The binder covers a largely hydrophobic surface on a betaproteobacterial cytochrome c: a leucine and an isoleucine on a helix, the loop that follows them, and a second loop carrying two prolines. Lysines and other polar side chains sit among these nonpolar groups.

Target sequence: MKKLLILLSLVSICTLANAADEPSPAALAGSNGCLICHNASQKLVGPAFKAIAEKYQGQADAQKTLVNKVRNGGAGSWGKIPMPAHPEATEAHLNTIVAWILKGSPS

Starting minibinder, 78 residues: GENAIELRLRMLDLADSDAEEFAILFSIARILMKRGKKGKARKFLKKARKKLKKIKNSKHREVYEKMAEKEAEKLANN

Folding the sequences together gives this model.
Amino acid sequence: MKKLLILLSLVSICTLANAADEPSPAALAGSNGCLICHNASQKLVGPAFKAIAEKYQGQADAQKTLVNKVRNGGAGSWGKIPMPAHPEATEAHLNTIVAWILKGSPS
Amino acid sequence: GENAIELRLRMLDLADSDAEEFAILFSIARILMKRGKKGKARKFLKKARKKLKKIKNSKHREVYEKMAEKEAEKLANN
């Protein structure tokens, strides 16, 4: 009986290791180049993520609108320098990043 | 359409501050790194780091210094 309990504990350790390998939304934003121009709380080249969340607060289509803006790029909403298109970013990654931004970009 | 580096060179012409120039030059270096063009990536990273020294806002400079150090390490270890 005592040796069976040791085997069960080893299985639990393996399960936790797999969950730790998933990229966070912040890591996805970084790998897709967002953090070069955006910061969570400070304006850089582009607006702070918290300013974006505040602007779109209460807008029913905010998620879809922002995913489209990130995918296609554009200028005018925040300044003259355009945000580049991101055609290589997956729909799943853009949805994850935008949802995280709209929740206030929690760390 | 316009390739990603050409777009960023046009963005650089629109930049009004050293922080904006850094961000655009640094993004070019990262694209070149992803494409395996390490020599060109180092050139653009060097240009970006020169602009970094001119950034007066200390919070912007601190954020960008950390990014530049990380990318330089990737180029050295690749």

All structures and binding outcomes here are computed, and none has been checked by experiment.

At the start, binder helix 1 lies against target Pro82 and Pro84, helix 2 reaches target Ile36, Val45 and Ile81, and helix 4 covers target Leu35, Ile36 and Leu44. Every edit is to the binder, and each variant is built on the incumbent, the best design so far.

## Variant 1: Leu14 and Ala23

Leu14 to Tyr with Ala23 to Gly, compared with the starting design, is predicted to reduce affinity. Leu14 on helix 1 originally grazes target Ile81, while Ala23 on helix 2 lightly touches target Ile36, Cys37 and Val45. The variant has no reliable bound model, so the contacts cannot say which edit is responsible. Neither is kept.

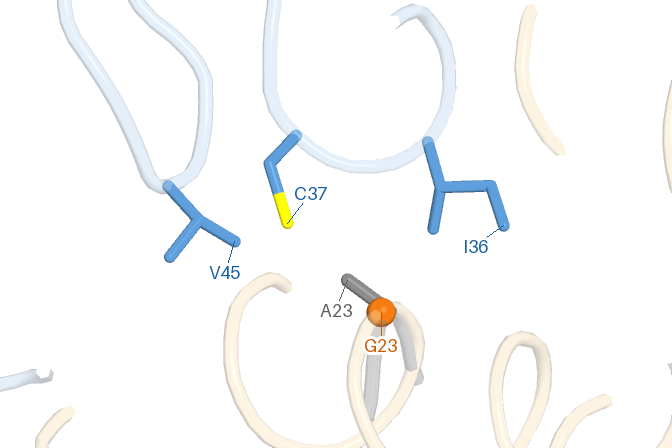
Ala23 to Gly, laid onto the earlier pose, with the old side chain gray, the new one orange, and target Ile36, Cys37 and Val45 blue. These views use one predicted model apiece and draw its polar contacts as dashes; only those that persist from model to model count as bonds in the text.

## Variant 2: Val63

Looking at Val63 to Tyr, the predicted binding verdict is favorable. Valine at this helix 4 position makes no lasting contact. Tyrosine hydrogen-bonds to the backbone of target Leu35 and His38 and rests against target Leu44. The gain belongs to this single edit, probably because the ring spans a gap and delivers a hydroxyl to backbone groups that valine cannot reach. This becomes the incumbent.

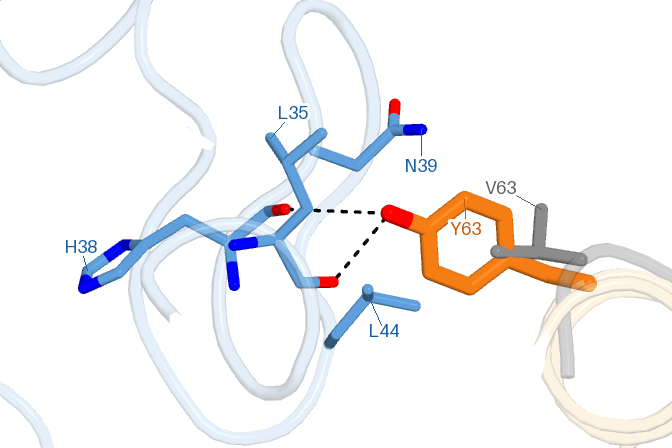
Val63 to Tyr beside target Leu35, His38, Asn39 and Leu44.

## Variant 3: Met11 and Ala23

Introduced into the binder, Met11 to Ile and Ala23 to Met give a predicted affinity that is severely compromised. Met11 on helix 1 lies across target Ile81, Pro82 and Pro84 in the incumbent, but the variant cannot be placed with confidence. Branched isoleucine may fit that loop less well than flexible methionine, and a long side chain at position 23 may crowd the target. Both are dropped.

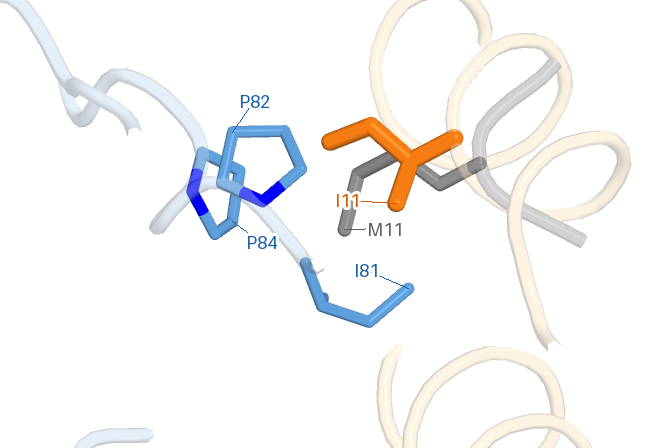
Met11 to Ile with target Ile81, Pro82 and Pro84.

## Variant 4: Asn3 and Ala19

Asn3 to Gly with Ala19 to Val, compared with the incumbent, is predicted to enhance affinity. Ala19 on helix 2 only brushes target Val45, whereas valine settles against target Leu44. Position 3, in a loop, has no stable contact either way. The added hydrophobic packing is the likelier explanation, although the edits are not tested apart. Both carry forward.

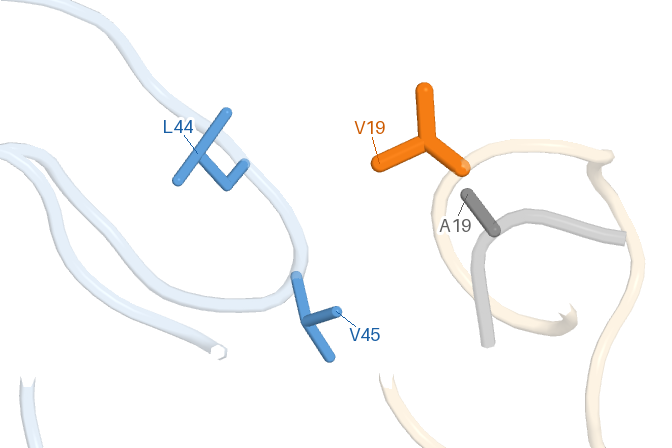
Ala19 to Val near target Leu44 and Val45.

## Variant 5: Leu14 and Arg30

For Leu14 to Tyr with Arg30 to His, the computed verdict is strongly unfavorable. Position 14 loses its backbone hydrogen bond to target Lys80. Binder Met11 also comes off target Ile81 and Pro82, and binder Val19 off target Leu44.

Where Arg30 made only glancing contact, His30 meets target Ile36 and bonds to the backbone of target Ser31. Binder Lys34 bonds there too, and binder Arg35 pairs with target Glu88. These mostly polar gains apparently cannot repay the losses, and the incumbent stays.

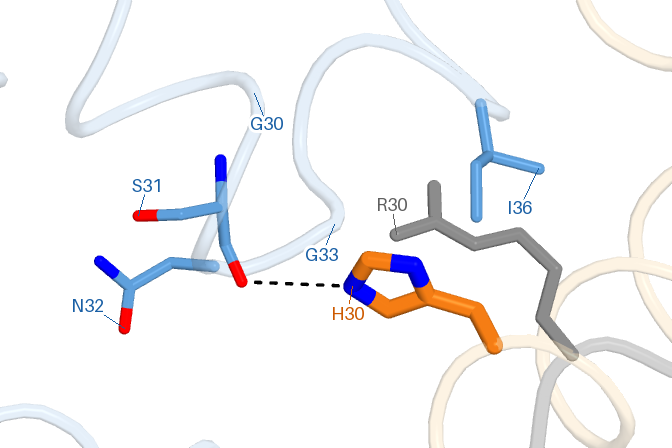
Arg30 to His with target Gly30, Ser31, Asn32, Gly33 and Ile36.

## Variant 6: Ala4 and Leu14

Introducing Ala4 to Met and Leu14 to Tyr lowers the modelled affinity. Met4 gains only a faint touch on target Glu88. Tyr14 again lacks the backbone bond to target Lys80, and binder Met11 again loses target Ile81, suggesting that the larger ring disturbs how helix 1 sits on this loop. Neither edit is retained.

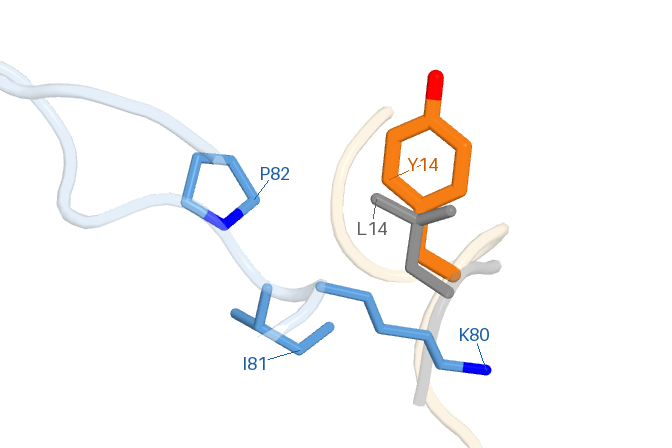
Leu14 to Tyr beside target Lys80, Ile81 and Pro82.

## Variant 7: Val19 and Ala23

Val19 to Ile with Ala23 to Leu is predicted to reduce affinity sharply relative to the incumbent. Val19 already rests on target Leu44, and Ala23 just reaches target Ile36 and Val45. With both enlarged, no dependable binding pose emerges. This face of helix 2 may have little room for more bulk, and the pair is discarded.

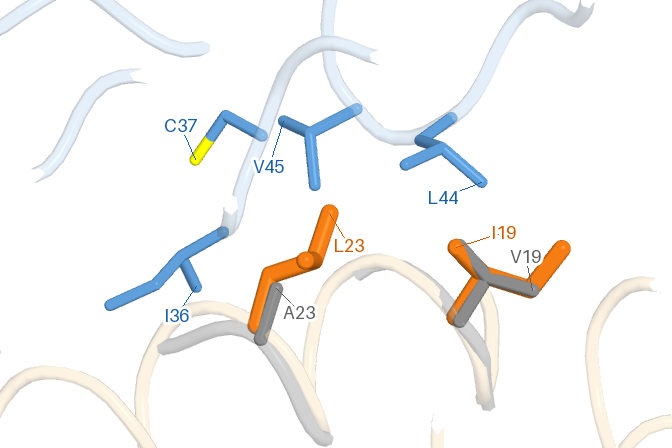
Val19 to Ile and Ala23 to Leu, laid onto the earlier pose, with target Ile36, Cys37, Leu44 and Val45.

## Variant 8: Leu14 and Glu20

Looking at Leu14 to Ile with Glu20 to Asp, the predicted verdict is very unfavorable. Ile14 keeps the backbone bond to target Lys80 and adds packing against target Ile81. However, the shorter Asp20 holds only target Val45, where glutamate also reached Ile81, and binder Met11 loses that isoleucine too. Even conservative edits can evidently rearrange a hydrophobic contact shared by several side chains. The incumbent stands.

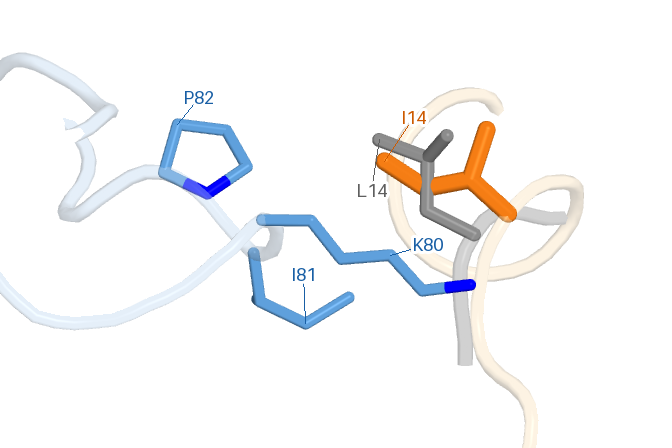
Leu14 to Ile with target Lys80, Ile81 and Pro82.

## Variant 9: Asp16 and Tyr63

Introduced together, Asp16 to Gln and Tyr63 to His leave predicted affinity roughly conserved. Target Lys80 loses both its salt bridge to Asp16 and its bond to the backbone of binder Leu14. His63 retains target Leu35 and Leu44 while exchanging a hydrogen bond to target His38 for one to Asn39. Binder Ala23 and Ser27 gain packing on target Ile36, and binder Lys59 on target Gln42. Gains and losses seem to cancel, and the incumbent remains.

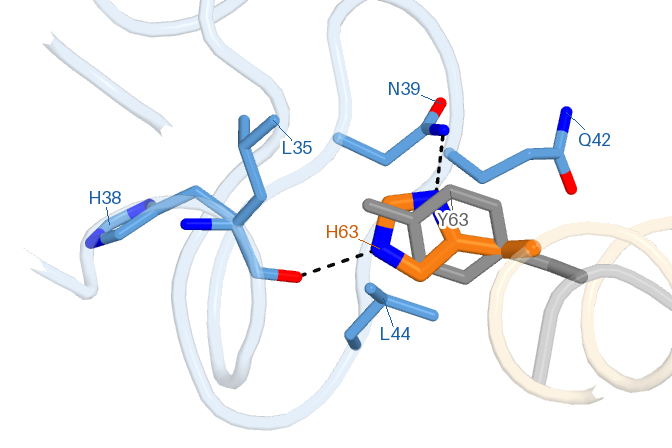
Tyr63 to His among target Leu35, His38, Asn39, Gln42 and Leu44.

## Variant 10: Arg8 and Tyr64

Arg8 to Ser with Tyr64 to Leu, compared with the incumbent, is predicted to reduce affinity greatly. Beforehand, Arg8 leans on target Pro84, while Tyr64 bonds to the backbone of target Ile36 and covers target Leu44. Serine lacks the reach and leucine the hydroxyl, so either could matter, but the variant's placement is too uncertain to tell. Both are rejected.

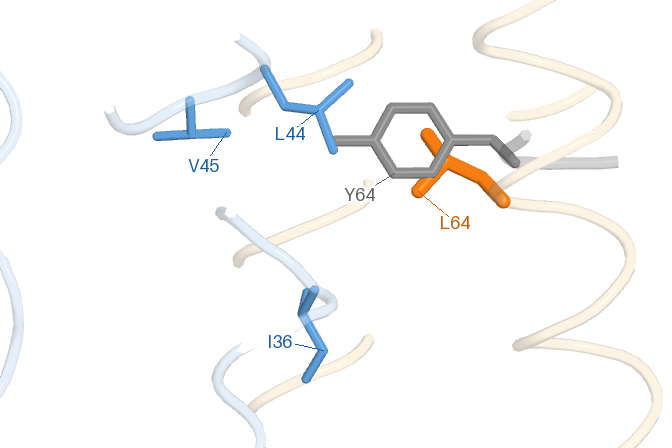
Tyr64 to Leu with target Ile36, Leu44 and Val45.

## Variant 11: Leu14 and Tyr64

For Leu14 to Asp with Tyr64 to Lys, the modelled verdict is strongly unfavorable. No convincing complex remains to compare. In the incumbent's pose, these edits would put charges near target Ile81 and Leu44 and remove the tyrosine's hydrogen bond. Stripping water from charged groups beside nonpolar surface is costly, which may explain the result. The incumbent is unchanged.

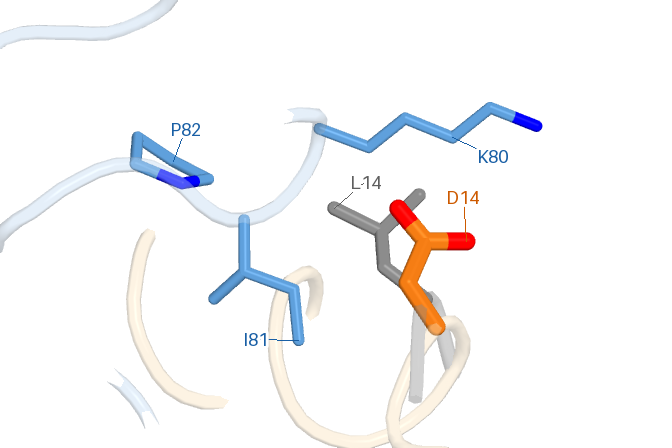
Leu14 to Asp with target Lys80, Ile81 and Pro82.

## Variant 12: Leu7 and Val19

Placed in the binder, Leu7 to Phe and Val19 to Phe give a much poorer computed affinity. Leu7 sits against target Pro84 and Val19 against target Leu44, but with two phenylalanines the binder finds no well-defined position. The rings preserve hydrophobicity, so size or shape is the likely problem at one or both sites. Neither carries forward.

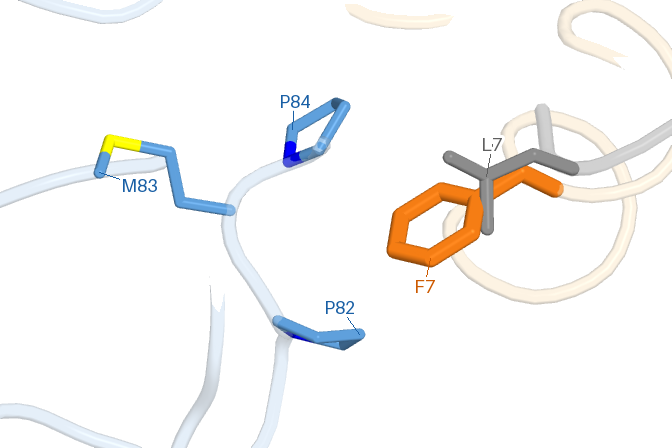
Leu7 to Phe with target Pro82, Met83 and Pro84.

## Variant 13: Ala23 and Lys59

Ala23 to Gly with Lys59 to Glu is predicted to enhance affinity over the incumbent. Lys59 on helix 4 hardly reaches target Gln42, whereas glutamate lies against it and forms a hydrogen bond. Gly23 keeps alanine's light contacts, but its neighbors change: binder Glu20 leaves target Val45 and forms a salt bridge with target Lys43, while binder Ile24 and Ser27 pick up target Val45 and Ile36, respectively. Binder Leu14 loses its backbone bond to target Lys80.

Removing a methyl may let helix 2 settle differently, though the same glycine accompanies a loss in variant 1 and cannot be credited alone. Both edits join the incumbent.

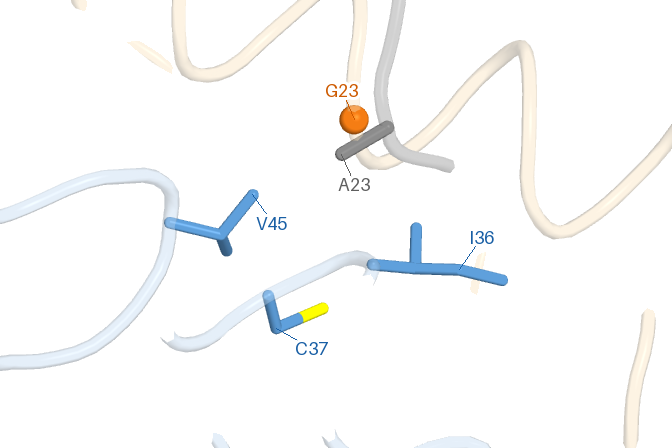
Ala23 to Gly near target Ile36, Cys37 and Val45.

## Variant 14: Ala15 and Phe26

Looking at Ala15 to Arg with Phe26 to Val, the predicted verdict is neutral. Loop position 15 skims target Ile81 with either side chain, and valine maintains phenylalanine's contact with target Ile36. That contact appears not to require an aromatic ring. The incumbent keeps Ala15 and Phe26.

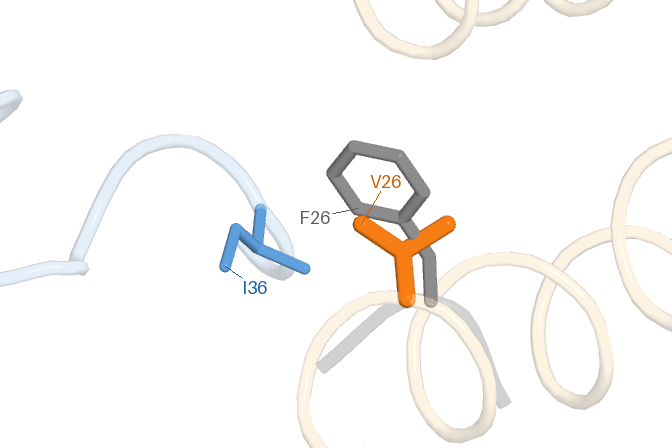
Phe26 to Val beside target Ile36.

## Variant 15: Gly23 and Tyr63

Introducing Gly23 to Val and Tyr63 to Leu badly compromises the expected affinity. Leucine cannot reproduce the tyrosine's hydrogen bonds to the backbone of target Leu35 and His38, and valine adds bulk facing target Ile36 and Val45. Both are plausible causes, though there is no trustworthy pose to check them against. The edits are dropped.

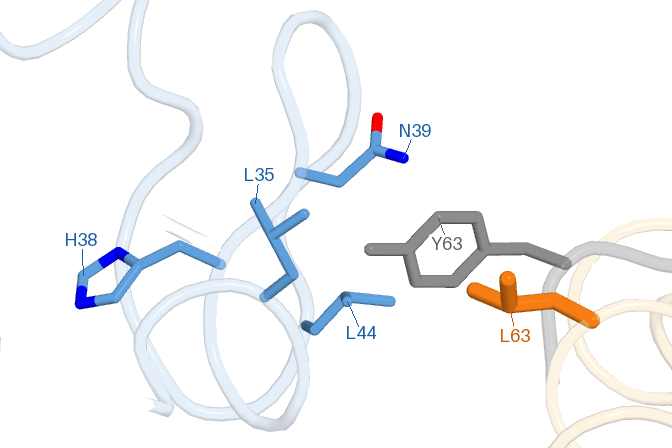
Tyr63 to Leu with target Leu35, His38, Asn39 and Leu44.

## Variant 16: Arg30 and His60

Arg30 to His with His60 to Ile, compared with the incumbent, is predicted to enhance affinity. His30 turns a marginal touch on target Ile36 into packing, although binder Ser27 loses its contact there. Ile60 gives up hydrogen bonds to target Gln42 and the Lys43 backbone but still lies against target Gln42 and Leu44.

Those bonds may be worth less than a good nonpolar fit. His30 also appears in the unfavorable variant 5, so any benefit from it may depend on context. Both edits are adopted.

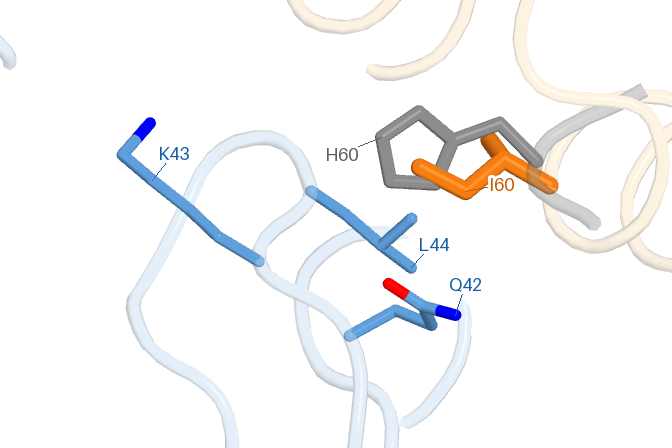
His60 to Ile beside target Gln42, Lys43 and Leu44.

## Variant 17: Leu7 and Arg35

For Leu7 to Ala with Arg35 to His, the computed verdict is unfavorable. Alanine no longer reaches target Pro84, and binder position 35 has no persistent contact before or after. Binder Ser27, Tyr63 and Met67 gain packing on target Ile36, Asn39 and Leu35, respectively, but apparently not enough to replace the leucine. The incumbent holds.

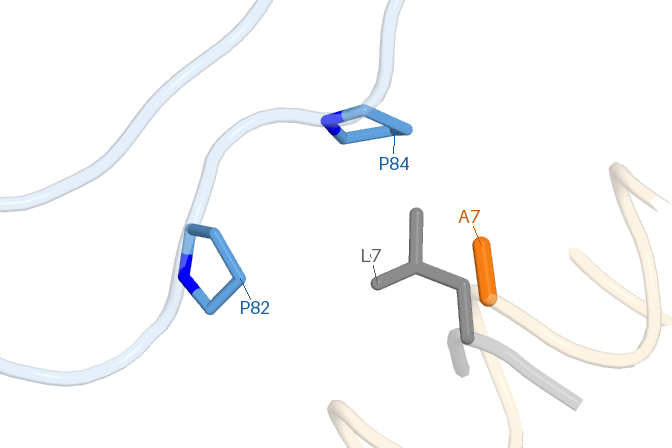
Leu7 to Ala near target Pro82 and Pro84.

## Variant 18: Leu14 and Leu45

Introduced into the binder, Leu14 to Tyr and Leu45 to Lys give a weaker predicted affinity. Tyr14 keeps leucine's packing on target Lys80 and Ile81 and adds Pro82, while binder Ser27 and Met67 gain target Ile36 and Leu35. However, binder Asp16 loses its salt bridge to target Lys80. Binder position 45, on helix 3, makes no steady contact, so any effect there is probably on the fold. Neither edit is kept.

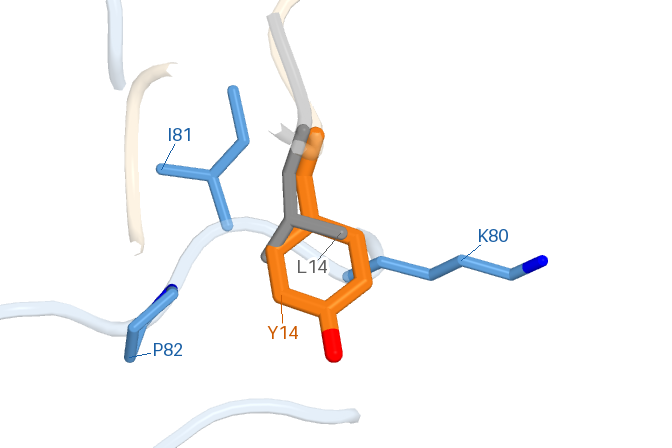
Leu14 to Tyr with target Lys80, Ile81 and Pro82.

## What this target wants from a binder

The best design is variant 16, predicted to bind far better than the start. It carries Asn3 to Gly, Ala19 to Val, Ala23 to Gly, Arg30 to His, Lys59 to Glu, His60 to Ile and Val63 to Tyr.

Final sequence: GEGAIELRLRMLDLADSDVEEFGILFSIAHILMKRGKKGKARKFLKKARKKLKKIKNSEIREYYEKMAEKEAEKLANN

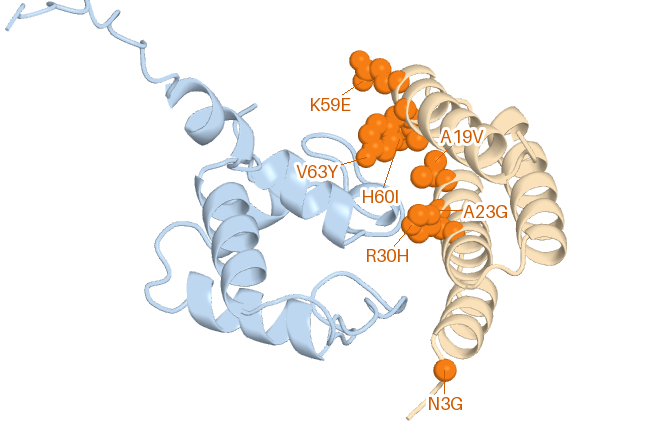
The whole final complex, with the target pale blue, the binder pale orange and side chains that differ from the start as orange spheres.

The predictions favor tyrosines at binder positions 63 and 64, which cover target Leu44 while hydrogen-bonding to target backbone. Histidine may also serve at 63. Moderately sized nonpolar residues, binder Val19 and Ile60, complete the packing around that leucine, and binder Phe26, His30 and Met67 surround target Ile36.

Along the target loop from Lys80 to Pro84, the models prefer the reach of binder Leu7, Arg8, Met11 and Leu14. Acidic binder residues Asp16, Glu20 and Glu59 supply partners for target Lys80, Lys43 and Gln42, respectively.

Most edits come in pairs, so the cautions are inferences. The predictions favor keeping binder position 23 as small as glycine or alanine, and they argue against replacing Leu14, enlarging Val19, shortening Leu7 or Glu20, or exchanging either interface tyrosine for a nonaromatic side chain.